Mutational analysis of a nanobody designed against a DRTGG domain-containing protein

The target was a DRTGG domain-containing protein from Erysipelotrichaceae.

Target sequence: MKLKQLLQLIDGTALTPYDENQEFNYVFASDLMSDVLALVQKDSDQTVLVTGLCNAQSLRTADMLDIGTVLYVRDKHVSDEDLQLAESMGLTLLATRCTMYETCGLLYGHGLKPVEKA

Starting nanobody, numbered sequentially along the chain: QVQLVESGGGLVQAGGSLRLSCAASGSSLSLYKVGWYRQAPGKQRDFLAVINSDGYSMYADSVKGRFTISRDNAKNTAYLQMNSLKVEDTAVYYCAAWSRLYGGEIYWGQGTQVTVSS

Modelled complex:
């Protein structure tokens, strides 16, 4: 799924510059960054991190695992400081008004897969 | 590409300490993020700690405060200091390295056994 298609599907917005042709095959959704660190062990460059945790911890977790794209649910506000951090790390930040379950349901129902186990 | 070799495992009493080493060859470890993982028999591989090239580190909740990841780029080596060891820490311990400069492929060591006796 291309980023442009993903944004249309979830009625989302990009908070940073983005490549509309960036492709994704996987989603990992969690508000607990220790689970993200434990369970995303491959294909991170094709993975969207979906979370309600809108702060530097989620940005640093994504950067540590080379997850290039973070999607914030429930219209979370990203501070100017966190936007600058994301840009320095080369992260793409997206937002949607959808809840976690709505977001996951839409993405799964249109062909994005859970991350594969190592 | 980088090759990784773990060492420093062995038998230790509960409450004891061990320091694991992850020696790198074939490339400079300074270019990589380094992680430590473990796998007990019949269980999935668990995340423990990660350190980036700048020295920022993150830990799994189960080991936070007991384990410390570090790196020594002059020796091309990363370390895991394990204190207050418990029987539940018995596992094969692996180091891993990855960098988006080299396409994000994860390079794994062969593992070192840690056995904690009561």
């Amino acid at each position: 799924m291309k980023l442009k298609q993903l944004l249309q599907l979830i009625d989302g917005t990009a908070l940073t510059p983005y490549d509309e042709n960036q492709e994704f095959n996987y989603v990992f959704a969690s508000d607990l960054m220790s689970d993200v660190l434990a369970l995303v062990q491959k294909d991170s460059d094709q993975t969207v991190l979906v979370t309600g945790l809108c702060n530097a911890q989620s940005l640093r977790t994504a950067d540590m695992l080379d997850i290039g794209t973070v999607l914030y649910v429930r219209d979370k506000h990203v501070s100017d400081e966190d936007l600058q951090l994301a840009e320095s790390m080369g992260l793409t930040l997206l937002a949607t008004r959808c809840t976690m379950y709505e977001t996951c349901g839409l993405l799964y129902g249109h062909g994005l897969k859970p991350v594969e186990k190592a | 590409q980088v090759q990784l070799v773990e060492s420093g495992g062995g038998l230790v009493q509960a409450g004891g300490s061990l320091r694991l080493s992850c020696a790198a060859s074939g490339s400079s470890l300074s270019l990589y993020k380094v992680g430590w993982y473990r796998q007990a028999p019949g269980k999935q591989r668990d995340f423990l700690a990660v350190i980036n090239s700048d020295g920022y580190s993150m830990y799994a909740d189960s080991v936070k405060g007991r384990f410390t990841i570090s790196r020594d780029n002059a020796k091309n080596t990363a370390y895991l200091q394990m204190n207050s060891l418990k029987v539940e820490d018995t596992a094969v311990y692996y180091c891993a390295a990855w960098s988006r400069l080299y396409g994000g492929e994860i390079y794994w060591g062969q593992g070192t056994q840690v056995t904690v006796s009561s």

All structures and outcomes described here were computed predictions, and none was measured experimentally.

Trial 1 introduced Y102F in CDR3, where Tyr102 had no stable contact with the target. With this mutation, the binder was predicted to bind about as before, and the starting design remained the parent sequence. Phe102 also made no lasting contact, suggesting that the hydroxyl mattered little in this pose.

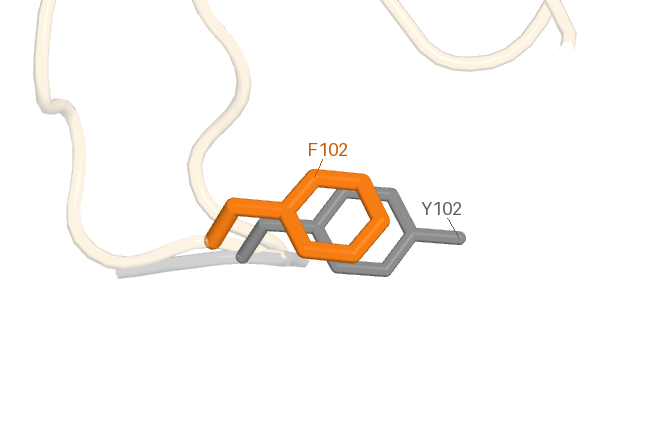
Y102F, with the old side chain in gray and the new one in orange; target residues, blue in close-ups, are too distant to appear here. Only one of the repeated predictions is pictured each time, with dashes for its possible hydrogen bonds; a bond that most other predictions lack is treated as absent in the text.

Trial 2 tested G103L at a CDR3 glycine that likewise lacked a steady partner. Here the mutation greatly raised predicted binding, and the variant became the parent sequence. Leu103 packed against target Asp45. Binder Tyr37 gained a hydrogen bond to the backbone of target Leu37, while binder Trp98 and Ile106 gained contacts with target Leu65 and Lys42, respectively. The larger side chain may have seated the whole loop more firmly.

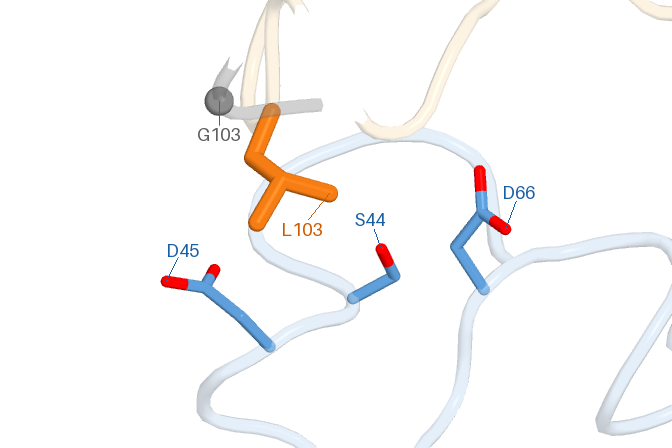
G103L with target Ser44, Asp45 and Asp66.

Trial 3 made G104A in CDR3, where Gly104 only grazed target Lys42. Compared with the parent sequence, the variant was predicted to bind far worse. It could not be placed reliably on the target, perhaps because the loop needed a backbone conformation that glycine adopts more easily.

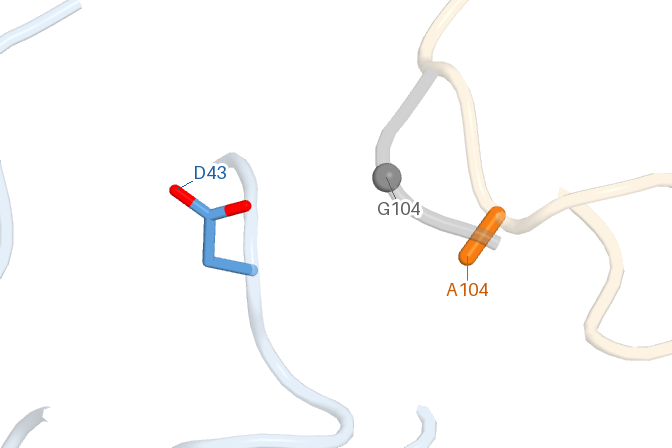
G104A with target Asp43.

Trial 4 introduced N52D in CDR2, where Asn52 rested against target Met64. The binder was now expected to bind less readily. Asp52 kept that contact, but binder Ile106 lost target Lys42. A negative charge may have been unwelcome beside a nonpolar methionine in an acidic stretch of the target.

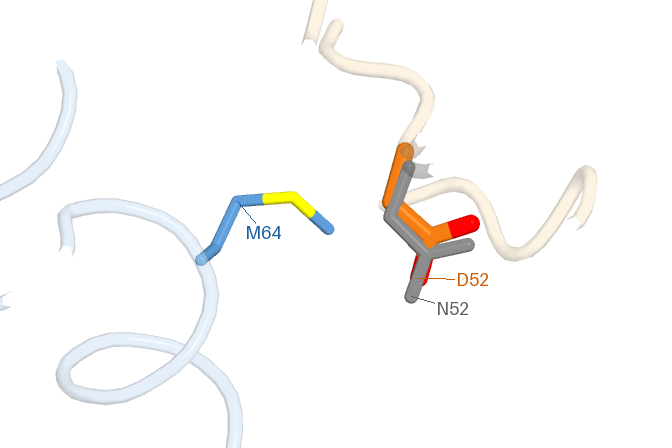
N52D with target Met64.

Trial 5 tested K33F in CDR1. Lys33 hydrogen-bonded to the backbone of target Asp63, lay against target Met64 and formed a salt bridge with target Asp66. Here predicted binding fell sharply. No dependable pose emerged, plausibly because an aromatic ring could supply neither polar interaction.

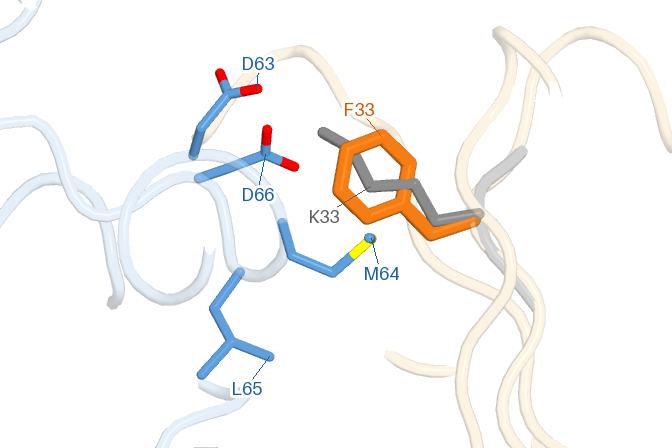
K33F laid onto the earlier pose, with target Asp63, Met64, Leu65 and Asp66.

Trial 6 made V50F in CDR2, where Val50 contacted target Met64. The variant's computed binding was far worse than that of the parent sequence. Its placement was uncertain, and the ring may have crowded the space occupied by the methionine.

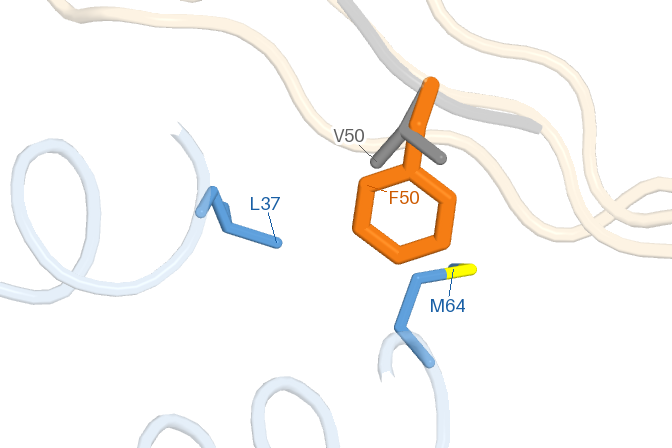
V50F laid onto the earlier pose, with target Leu37 and Met64.

Trial 7 introduced K33I, replacing the CDR1 lysine that engaged target Asp63, Met64 and Asp66. The binder was predicted to bind much less readily and had no well-defined pose. An aliphatic side chain apparently could not substitute for the charged amine either.

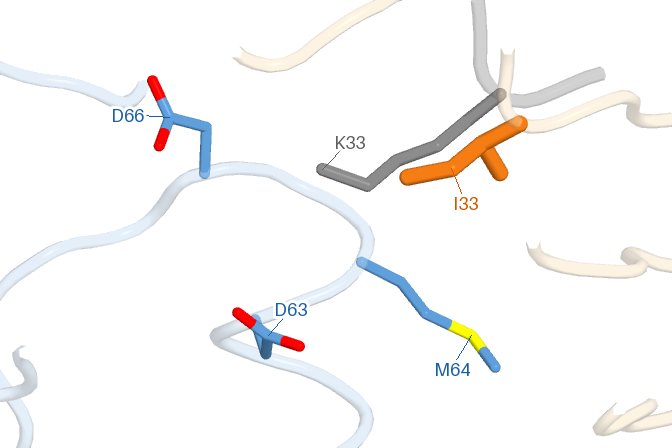
K33I with target Asp63, Met64 and Asp66.

Trial 8 tested L103M at the CDR3 leucine lying against target Asp45. Here modelled binding held roughly steady, and leucine was retained. Met103 touched target Asp66 as well as Asp45, but either sizeable nonpolar side chain seemed to serve.

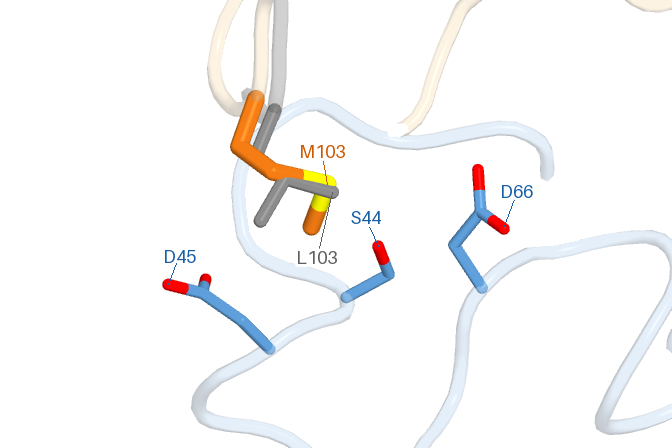
L103M with target Ser44, Asp45 and Asp66.

Trial 9 made I106Q in CDR3, where Ile106 packed against target Gln41 and Lys42. Against the parent sequence, the variant's predicted binding was judged worse. Gln106 hydrogen-bonded to the backbone of target Gln41, which apparently did not compensate for the lost packing.

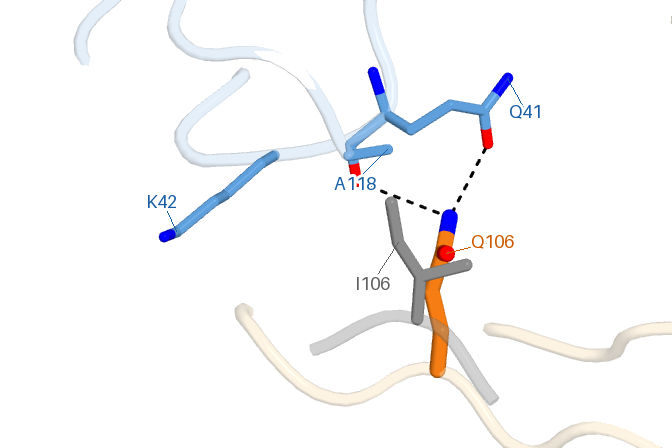
I106Q with target Gln41, Lys42 and Ala118.

Trial 10 introduced L103S at the CDR3 contact with target Asp45. The binder was now expected to bind far less readily. Ser103 found no stable partner, and binder Met58 and Ile106 lost target Leu37 and Lys42, respectively. Serine, like glycine, was probably too small to brace the loop as leucine and methionine did.

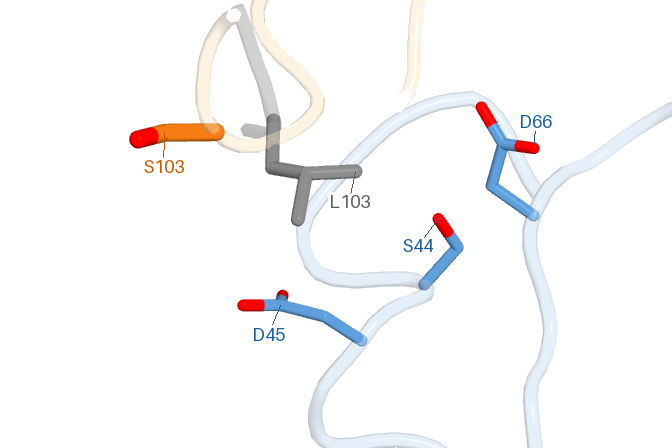
L103S with target Ser44, Asp45 and Asp66.

Trial 11 tested Y56L in CDR2, where Tyr56 lay against target Arg60 and Met64. Here the mutation greatly lowered predicted binding. The complex could not be modelled with confidence, possibly because leucine lacked the flat face that an aromatic ring offers to arginine and methionine.

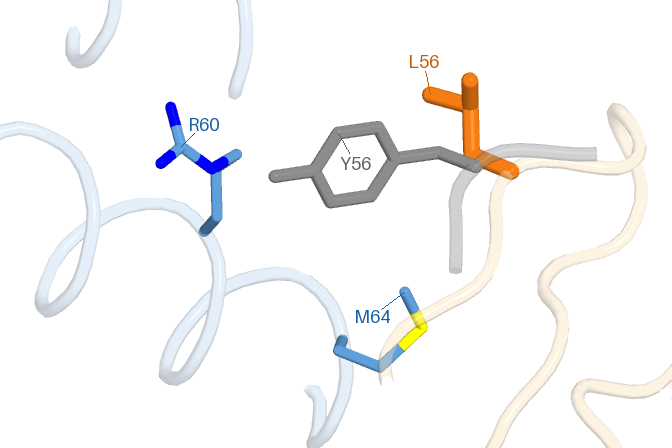
Y56L with target Arg60 and Met64.

Trial 12 made Y56D at the same tyrosine beside target Arg60 and Met64. The variant was computed to bind far worse than the parent sequence and gave no reliable pose. A charge complementary to the arginine seemed insufficient to replace the ring.

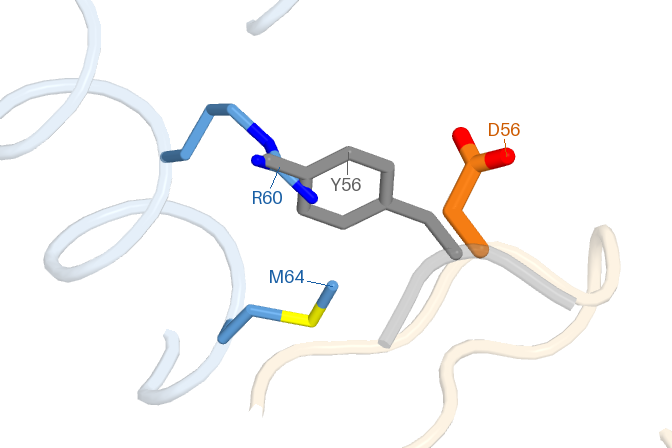
Y56D with target Arg60 and Met64.

Trial 13 introduced K33E, reversing the CDR1 charge that faced target Asp63, Met64 and Asp66. The binder was predicted to bind far less readily, and its position was unresolved. Repulsion from the aspartates may have contributed, although the uncharged replacements suggested that losing lysine was damaging in itself.

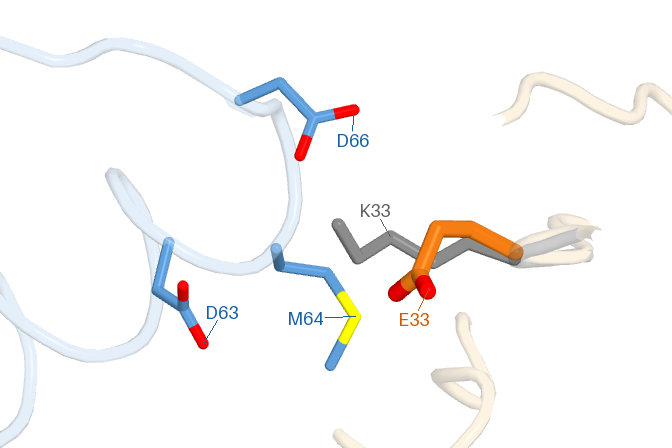
K33E laid onto the earlier pose, with target Asp63, Met64 and Asp66.

Trial 14 tested I106P at the CDR3 isoleucine touching target Gln41 and Lys42. Here expected binding dropped steeply, with no trustworthy pose. Proline restricts the backbone and lacks an amide hydrogen, so it may have distorted the base of the loop.

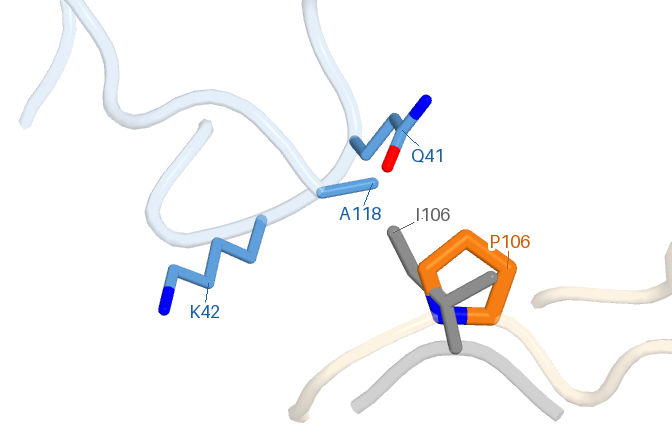
I106P with target Gln41, Lys42 and Ala118.

Trial 15 made S99E in CDR3, where Ser99 made only marginal contact with target Asp66. The variant's predicted binding was judged better, and S99E joined G103L in the parent sequence. Glu99 still only brushed Asp66, so its own contacts did not explain the gain. Binder Tyr56 gained a hydrogen bond to target Arg60, and binder Leu101 reached target Gln41 and Ser44. Binder Tyr56, Leu103 and Ile106 lost their packing with target Met64, Asp45 and Lys42, respectively. The benefit may have come indirectly from this rearrangement.

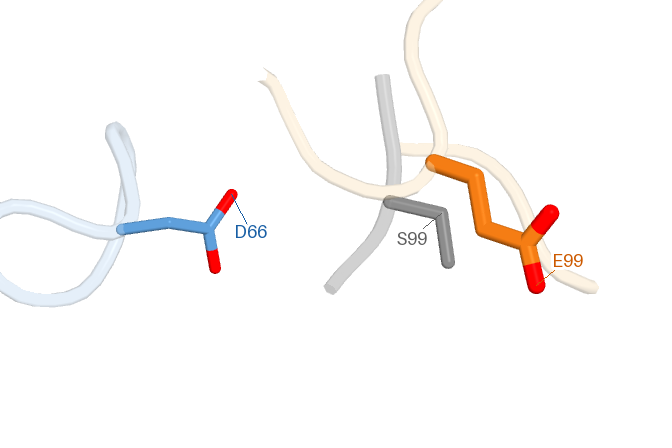
S99E with target Asp66.

Trial 16 introduced W98G in CDR3, where Trp98 hydrogen-bonded to the backbone of target Met64. The binder was now predicted to bind far more readily, and the mutation was carried forward. Gly98 had no steady contact, but the binder shifted on the target. Its Lys33 formed hydrogen bonds to the backbones of target Asp63 and Met64, and its framework Asp61 bonded to target Ser34. Binder Phe47 left that serine, while target Arg60 lost its hydrogen bond with binder Tyr56 and its packing with binder Met58. Removing the bulky indole may have allowed a better fit, with the lysine taking over the bond to Met64.

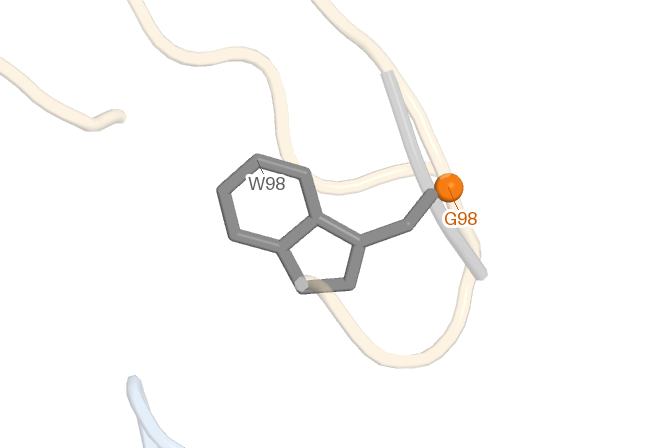
W98G, with the old binder laid onto the new pose and no target residue near enough to be drawn.

Trial 17 tested N52M at the CDR2 asparagine adjoining target Met64. Here predicted binding fell greatly, and the parent sequence was kept. Met52 packed against target Asp63 and Met64, but binder Lys33 lost both its hydrogen bond and its packing with Met64, gaining a salt bridge to Asp63. Binder Phe47 exchanged target Ala38 for Met64, and binder Gln44 bonded to the backbone of target Ala118. The longer side chain probably displaced the lysine. Together with N52D, this suggested a preference for a compact, neutral residue.

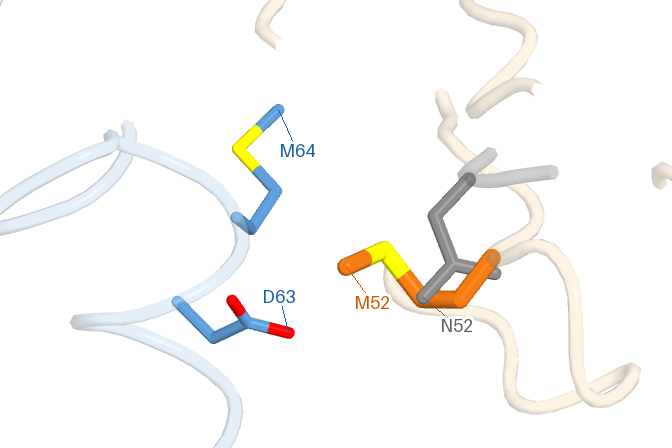
N52M with target Asp63 and Met64.

The best design overall was W98G+S99E+G103L, which had a confidently modelled interface and was predicted to bind far better than the starting nanobody.

Final sequence: QVQLVESGGGLVQAGGSLRLSCAASGSSLSLYKVGWYRQAPGKQRDFLAVINSDGYSMYADSVKGRFTISRDNAKNTAYLQMNSLKVEDTAVYYCAAGERLYLGEIYWGQGTQVTVSS

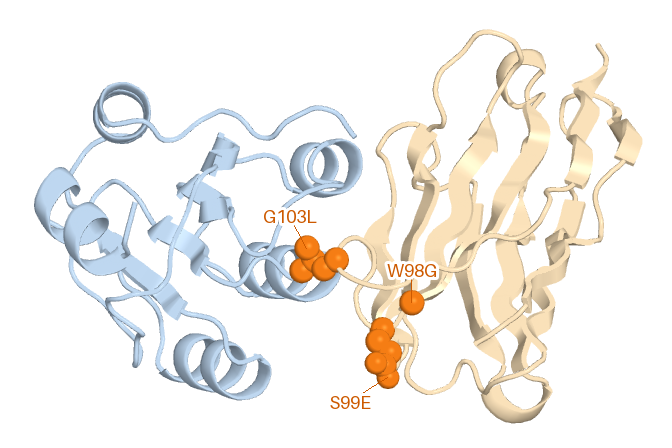
The final complex, with the target in pale blue, the binder in pale orange and the side chains that differ from the start as orange spheres.

Taken together, the predictions favored a binder that surrounded target Met64 and met the neighboring backbone and Asp66 with a positive charge. Binder Lys33 did both, and aromatic, aliphatic and acidic replacements all fared far worse. In CDR2, the predictions preferred small, nonpolar Val50 and compact, neutral Asn52 against target Met64, with aromatic Tyr56 against target Arg60. Binder Phe47 and Met58 covered the patch around target Leu37, and binder Gln44 and Asp61 hydrogen-bonded to target Lys117 and Ser34, respectively, although these positions were never varied.

In CDR3, the predictions favored a sizeable nonpolar residue at 103, where leucine finally lay against target Asp43, Asp45 and Asp66. Binder Arg100 and the Leu101 backbone also engaged target Asp66, while binder Tyr102, varied only before it joined the interface, rested on target Val40, Gln41 and Leu65. Glycine at 98 and 104, glutamate at 99 and isoleucine at 106 were preferred in the backgrounds tested, perhaps partly for shaping the loop. The changes to avoid, according to the predictions, were loss of Lys33 or the Tyr56 ring, added bulk at 50, 52 or 104, negative charge at 52, a small residue at 103, and glutamine or proline at 106.